# Design review: a minibinder against a VapC family toxin

The target is a type II toxin-antitoxin system VapC family toxin from Methylococcaceae.

Target sequence: MKFVVVDASVAVKWLLPQQPEEADVDKALQLLQAVSRQDVRLLQPPHFLAELMGVVVRLAPDHAARLFTAVQHLEISVVDSAAVYQTAMRLSRELKHHLFDTLYHAAALETSDVVLITADAAYYRKAVDIGKIVLLQDYLAT

Starting binder: MSKEYEEKVLRHFKKIIKSSSSKSLYIALYYIVSFLLDTLDEGSPHYKQFKELRDKLKKKIEKKQ

A model of the two together, with the target as the first chain:
């Protein structure tokens, strides 16, 4: 069994699949299929729910309570070690990028055989050479 | 939501339901499909199929009691 980290840019496509018009929704749903087969499990920093629901409240305020219930039923492992926070702070400074995004990448960097899957191309471009990051559109379900 | 897009989402959800035995995942999908039904026009080409999917999810959740 393999862990992956996703950020809010990926998870929002599961909750609001009608919003995006691109192949990225197709890839996000392929990843959810891998979760449903137990080929992968979700590993997340503790702020994930808050950030995800911040997006949902903005995009679908009248449905946020229902979608929060959906998120609560996703089986998620949480990682909040000191090493994750220390790595996230270092990345935030080095990449000049805010901490909430670098926490996802740090969770992957501090865990063996884990990658961050992101739809955030701006973060990906800053962080690609550090490794353990995959753009959602390049995700290969196996 | 376009007709092709609805068909794609529906196809993926059917595959996810078939490949899972997790009650938690069925509950998550039930709420997502319910949201979609509330936002889709009843004249949408796949509205009926999403409704059938929600009913199938409800049965799977009840069966795992």
């Amino acid at each position: 069994m393999k862990f992956v980290v996703v950020d809010a840019s990926v998870a929002v496509k599961w909750l609001l699949p009608q919003q995006p018009e691109e192949a990225d929704v197709d890839k996000a749903l392929q990843l959810l299929q891998a979760v449903s087969r137990q080929d992968v499990r979700l590993l997340q920093p503790p702020h994930f729910l808050a950030e995800l629901m911040g997006v949902v409240v903005r995009l679908a305020p009248d449905h946020a309570a229902r979608l929060f219930t959906a998120v609560q039923h996703l089986e998620i492992s949480v990682v909040d070690s000191a090493a994750v926070y220390q790595t996230a702070m270092r990345l935030s400074r080095e990449l000049k990028h805010h901490l909430f995004d670098t926490l996802y990448h740090a969770a992957a960097l501090e865990t063996s055989d884990v990658v961050l899957i992101t739809a955030d191309a701006a973060y990906y471009r800053k962080a690609v050479d550090i490794g353990k990051i995959v753009l959602l559109q390049d995700y290969l379900a196996t | 939501m376009s007709k092709e897009y609805e068909e794609k989402v529906l196809r993926h959800f059917k595959k996810i339901i078939k490949s899972s035995s997790s009650k938690s995942l069925y509950i998550a999908l039930y709420y997502i499909v319910s949201f979609l039904l509330d936002t889709l026009d009843e004249g949408s080409p796949h509205y009926k199929q999403f409704k059938e999917l929600r009913d199938k999810l409800k049965k799977k959740i009840e069966k795992k009691q």

All structures and outcomes here are computed predictions, untested by experiment.

## 1. Y5F

Against the starting design, our first reference, Y5F is predicted to win on binding. In the binder's first helix, Tyr5 hydrogen-bonds to the backbone of target Pro17 and touches Gln18 and Val25. Phe5 instead rests against target Glu22 and Val25, so dropping the hydroxyl may let the ring settle more comfortably. This variant becomes the reference.

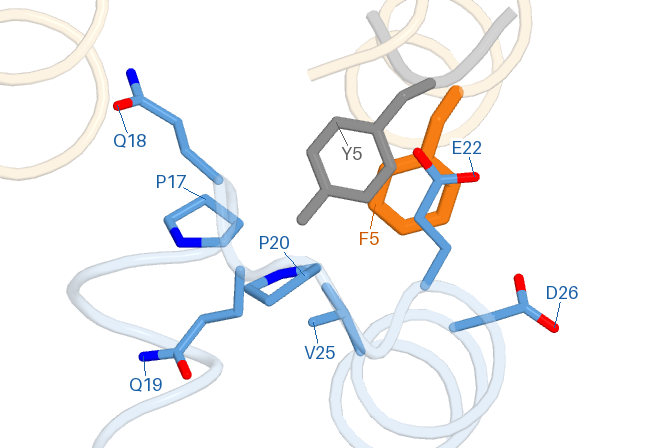
Y5F, with the old side chain gray, the new one orange, and target residues including Pro17, Glu22 and Val25 blue. Each close-up shows one of several predicted models, with close polar atoms joined by dashes; some don't hold up in repeat predictions, and the text doesn't count them.

## 2. S19A and Y31R

Put simply, S19A with Y31R is expected to make the binder stick far less tightly. In the reference, Ser19 hydrogen-bonds to target Ser36, while Tyr31, in the second helix, lies against target Arg66, Thr69 and Ala70. The variant cannot be placed reliably, so repulsion between Arg31 and target Arg66 is only a plausible explanation. Neither mutation is kept.

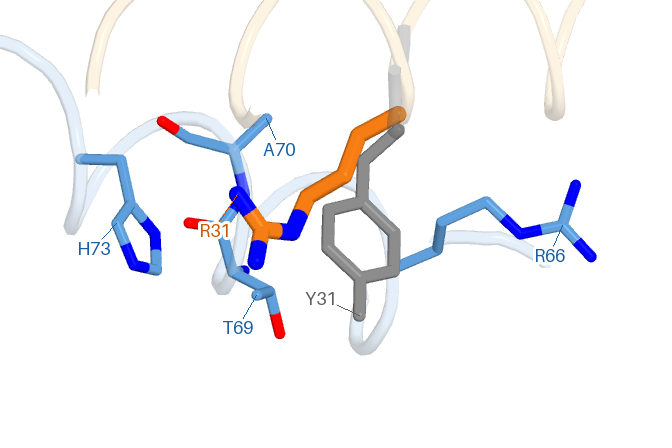
Y31R overlaid on the reference pose, near target Arg66, Thr69, Ala70 and His73.

## 3. T39H

My read on T39H is a probable loss in predicted affinity. Thr39, in the second helix, hydrogen-bonds to target Gln18; histidine touches Gln18 and His63 without making that bond. The backbone hydrogen bond between binder Ser34 and target Arg66 also disappears, suggesting that the bulkier ring unsettles the helix. Thr39 stays.

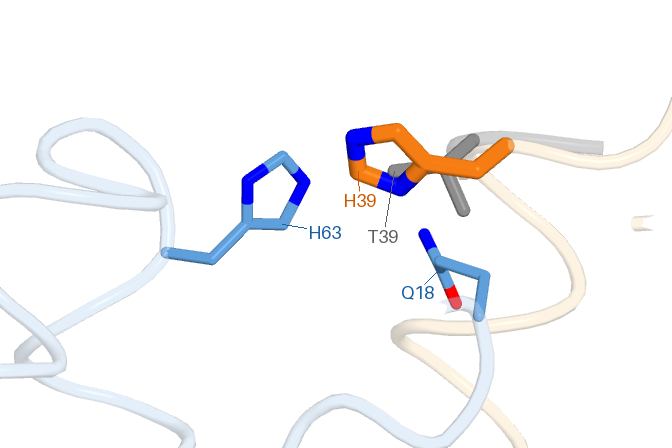
T39H beside target Gln18 and His63.

## 4. Y31M

Benchmarked against the reference, Y31M ranks about equally for predicted binding. Methionine covers the same target residues as tyrosine, Arg66, Thr69 and Ala70, so the aromatic ring appears dispensable. The reference is unchanged.

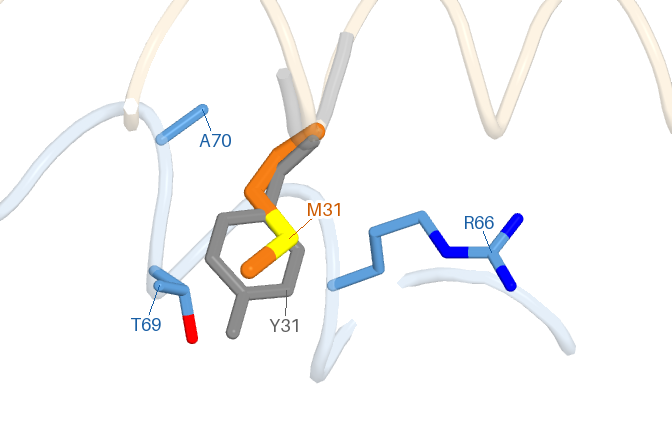
Y31M beside target Arg66, Thr69 and Ala70.

## 5. H12S, K15H and F35M

Were the binder to take on H12S, K15H and F35M, the expected result would be weaker binding. Ser12 keeps the hydrogen bond to target Gln33 but loses the one to Asp26, and His15 scarcely reaches Gln33. Met35 retains phenylalanine's target partners, Leu16, His63 and Leu67, and adds Gln18, which loses its bond to binder Thr39. No single cause is isolated, and all three are dropped.

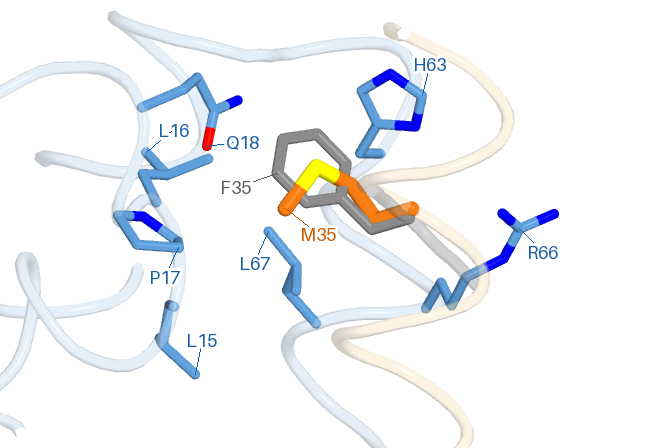
F35M among target Leu16, Gln18, His63 and Leu67.

## 6. H12Y

Against the reference, H12Y likely loses on computed binding. Tyrosine still hydrogen-bonds to target Asp26 but trades the Gln33 bond for one to Gln30, while binder Val9 loses target Leu29. The larger ring may shift the first helix, though contacts gained elsewhere leave the cause unclear. His12 stays.

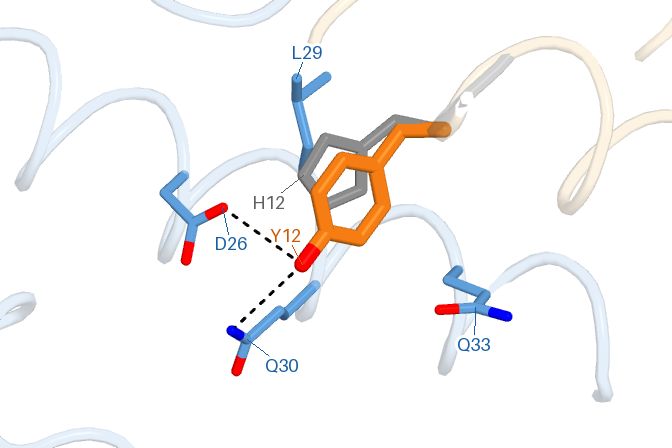
H12Y beside target Asp26, Leu29, Gln30 and Gln33.

## 7. K8R and Y31E

In short, K8R with Y31E is predicted to make the binder stick more tightly. Lys8 only grazes target Asp26, whereas Arg8 forms salt bridges with both Glu22 and Asp26. Glu31 preserves tyrosine's packing and adds a salt bridge to target Arg66. Complementary charge on both helices probably explains the gain, though their shares are unknown. The pair enters the reference.

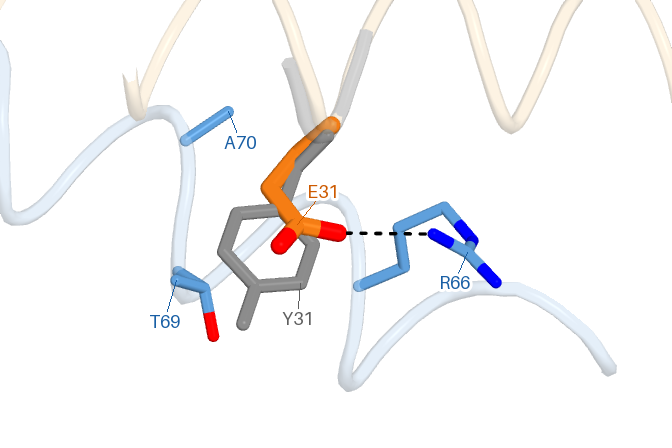
Y31E beside target Arg66, Thr69 and Ala70.

## 8. I16N and S24N

I read I16N with S24N as a large loss in predicted affinity. Ile16 sits against target Leu32 and Gln33; asparagine gives up Leu32 and bonds to the Gln33 backbone. Asn24 adds a hydrogen bond to target Glu75, but binder Ser19 and Thr39 lose theirs. A polar amide at the hydrophobic contact of position 16 may be the main cost. Neither mutation is kept.

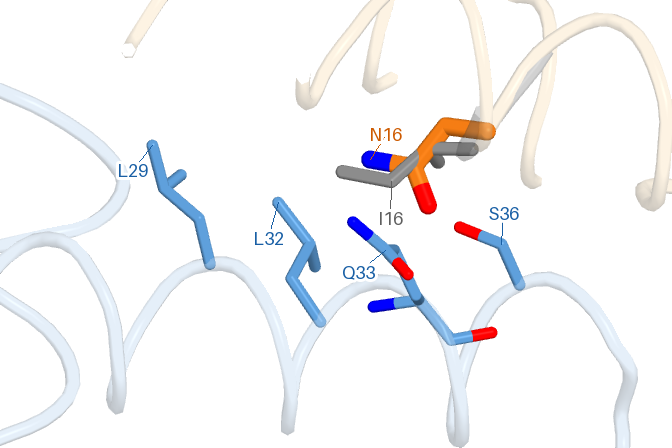
I16N near target Leu29, Leu32, Gln33 and Ser36.

## 9. I32R

Compared with the reference, I32R ranks far lower for predicted binding. Ile32, midway along the second helix, contacts target Leu15 and Ala70. No dependable bound arrangement emerges with arginine, plausibly because this nonpolar patch cannot accommodate a long, charged side chain. The reference stands.

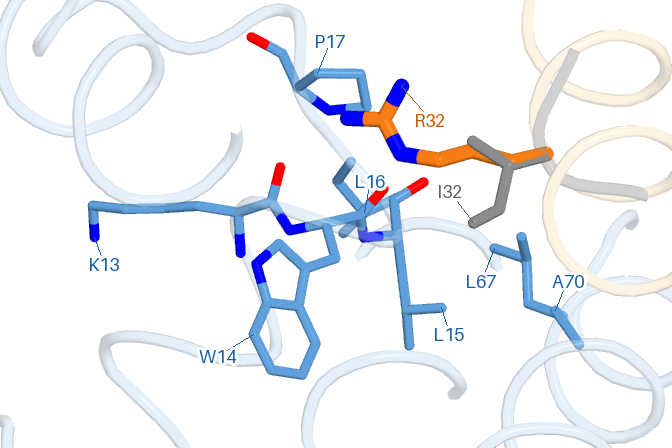
I32R overlaid on the reference pose, near target Trp14, Leu15, Leu67 and Ala70.

## 10. F5L, L25M and I32M

Taking on F5L, L25M and I32M would improve modelled binding. Leu5 keeps target Val25 but leaves Glu22. Met25 extends beyond target Ser36 to Val35 and Leu74, while Met32 holds target Leu15 and Ala70 and adds Leu32 and Leu74. The flexible methionines seem to fill this hydrophobic surface better, although no mutation is tested alone. All three enter the reference.

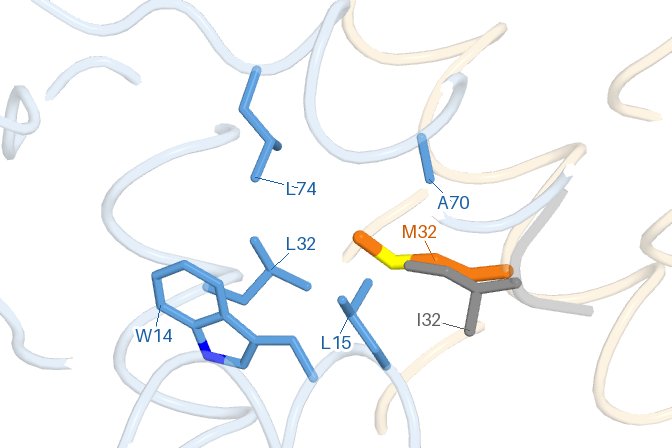
I32M among target Trp14, Leu15, Leu32, Ala70 and Leu74.

## 11. L29F and D38N

Against the reference, L29F with D38N is predicted to lose on binding. Binder Phe29 gains packing against target Leu32 and Ser36, but neutral Asn38 forfeits the salt bridge to target Arg66. Binder Arg8, Ile16 and Ser19 also lose contacts. Either the missing charge or displacement by the new ring could be responsible. Both mutations are dropped.

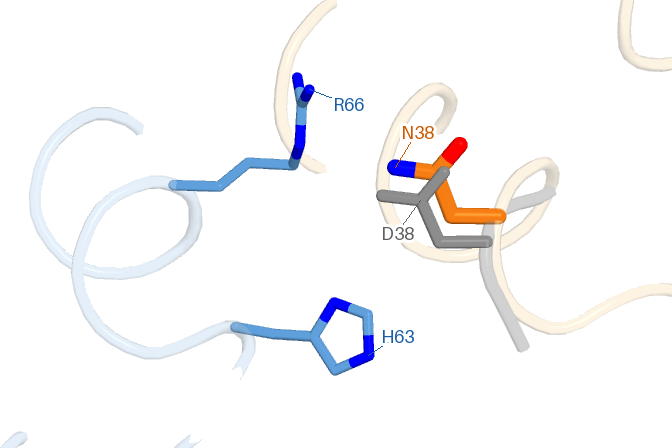
D38N beside target His63 and Arg66.

## 12. S19G, S24N and D38A

Put simply, S19G, S24N and D38A are expected to leave the binder sticking about as before. Gly19 loses the hydrogen bond to target Gln33, Ala38 loses the bridge to target Arg66, and Asn24 makes fuller contact with target His73. Unless these effects cancel, the tie points toward L29F in variant 11 and I16N in variant 8 as the costly mutations. The reference is unchanged.

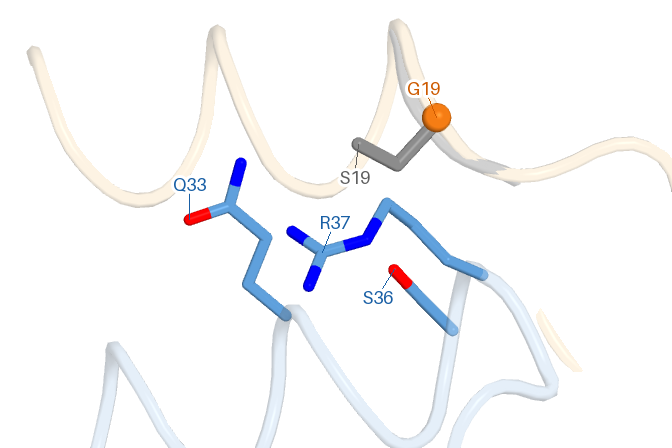
S19G near target Gln33, Ser36 and Arg37.

## 13. V9G, M25V and F35H

My read on V9G, M25V and F35H is a steep drop in computed affinity. Gly9 hardly reaches target Leu29, and Val25 loses target Val35 and Leu74. His35 hydrogen-bonds to target Gln18 but leaves Leu16 and Ala60. Thinner hydrophobic packing across both helices probably outweighs the new bond. None is kept.

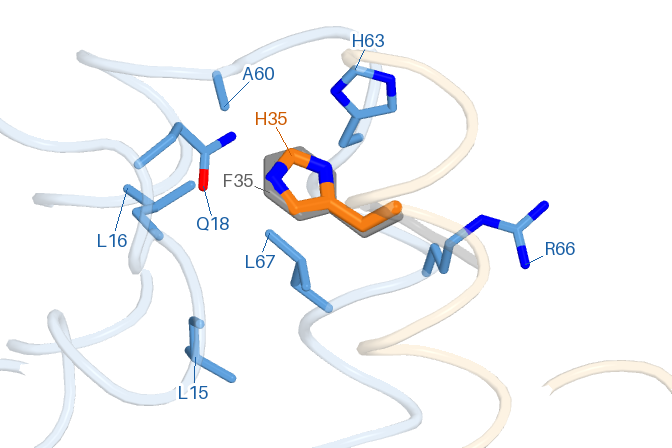
F35H among target Leu16, Gln18, Ala60, His63 and Leu67.

## 14. I16A and S19G

Benchmarked against the reference, I16A with S19G ranks about equally for modelled binding. Ala16 loses target Leu29 and Leu32 but keeps the backbone hydrogen bond with Ser36. Target Gln33 now bonds to binder His12 in place of Ser19, perhaps compensating. Position 16 seems to tolerate a small nonpolar residue better than a polar one. The reference stands.

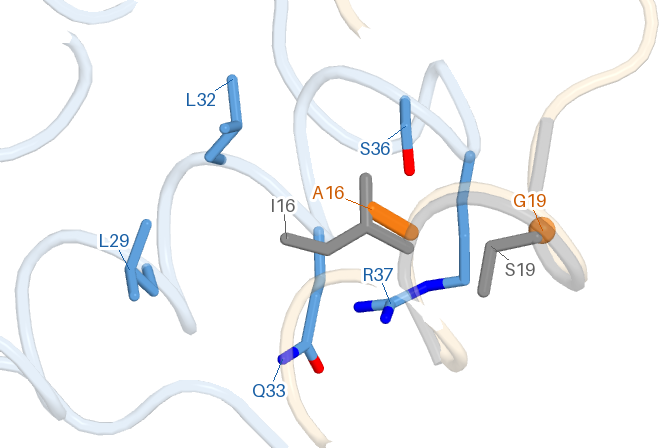
I16A and S19G near target Leu29, Leu32, Gln33, Ser36 and Arg37.

## 15. A28G, L36I and D38Y

Were the binder to adopt A28G, L36I and D38Y, predicted binding would hardly change. Gly28 gives up most of alanine's contact with target Ala70, His73 and Leu74, while Ile36 still meets target Pro17. Tyr38 keeps target His63 without the Arg66 bridge, again suggesting that this bridge is optional. The contacts do not explain why glycine is tolerated. Nothing is carried forward.

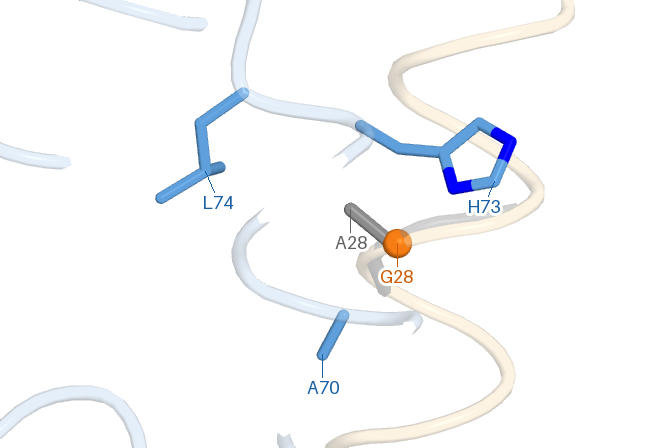
A28G beside target Ala70, His73 and Leu74.

## 16. H12V, A28Y and F35S

Against the reference, H12V, A28Y and F35S likely lose heavily on predicted binding. Val12 cannot hydrogen-bond to target Asp26, and Ser35 trades broad packing for a bond to target His63. Tyr28 reaches the backbone of target Trp14, while binder Val9 and Phe13 lose target Leu29. Lost packing and crowding by tyrosine may both contribute. All three are dropped.

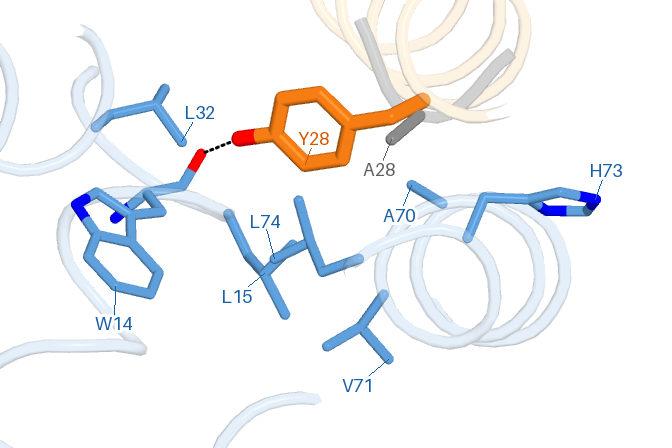
A28Y among target Trp14, Leu32, Ala70 and Leu74.

## 17. M25T

In short, M25T is predicted to make the binder stick less tightly. Short, polar threonine loses target Val35 and Leu74 and only brushes Ser36; binder Ile16 and Ser19 also lose hydrogen bonds. This single mutation supports the inference that nonpolar reach matters at position 25. Met25 stays.

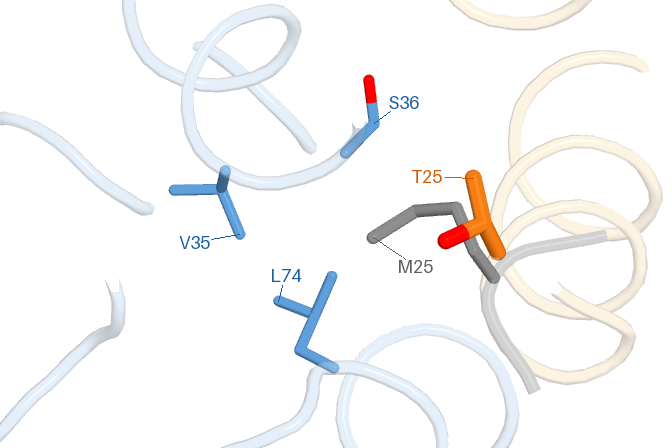
M25T beside target Val35, Ser36 and Leu74.

## What the predictions favor

The best design is variant 10, which ranks far above the start for predicted binding and carries Y5L (by way of Y5F), K8R, L25M, Y31E and I32M.

Final binder: MSKELEERVLRHFKKIIKSSSSKSMYIALYEMVSFLLDTLDEGSPHYKQFKELRDKLKKKIEKKQ

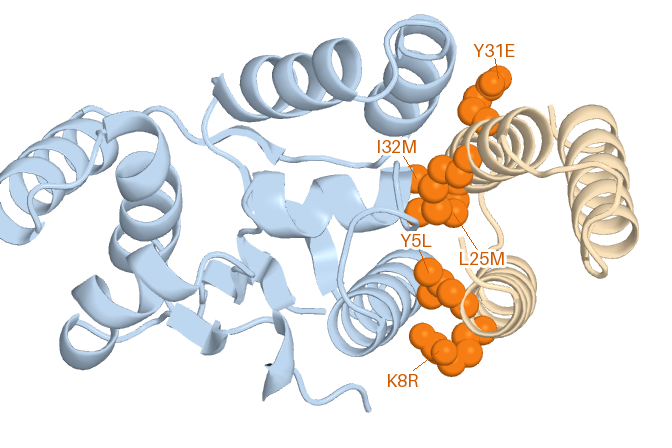
The final complex, with the target pale blue, the binder pale orange and side chains that differ from the start as orange spheres.

The predictions favor a hydrophobic face on the binder's second helix: long, flexible Met25 and Met32 against target Leu15, Leu32, Val35 and Leu74, and aromatic Phe35 against target Leu16, Ala60 and Leu67. On the first helix, they favor nonpolar side chains at positions 5 and 9, facing target Val25 and Leu29.

Around that packing, they favor Arg8 opposite target Glu22 and Asp26, His12 bonding to target Asp26, and Glu31 opposite target Arg66. Much of this evidence comes from combined mutations, as does the apparent tolerance at binder positions 19, 24 and 38.

The predictions argue against arginine at binder position 32, threonine at 25, tyrosine at 12 and histidine at 39. With less certainty, they also disfavor positive charge at 31, asparagine at 16, bulky rings at 28 or 29, and small or polar replacements for Phe35.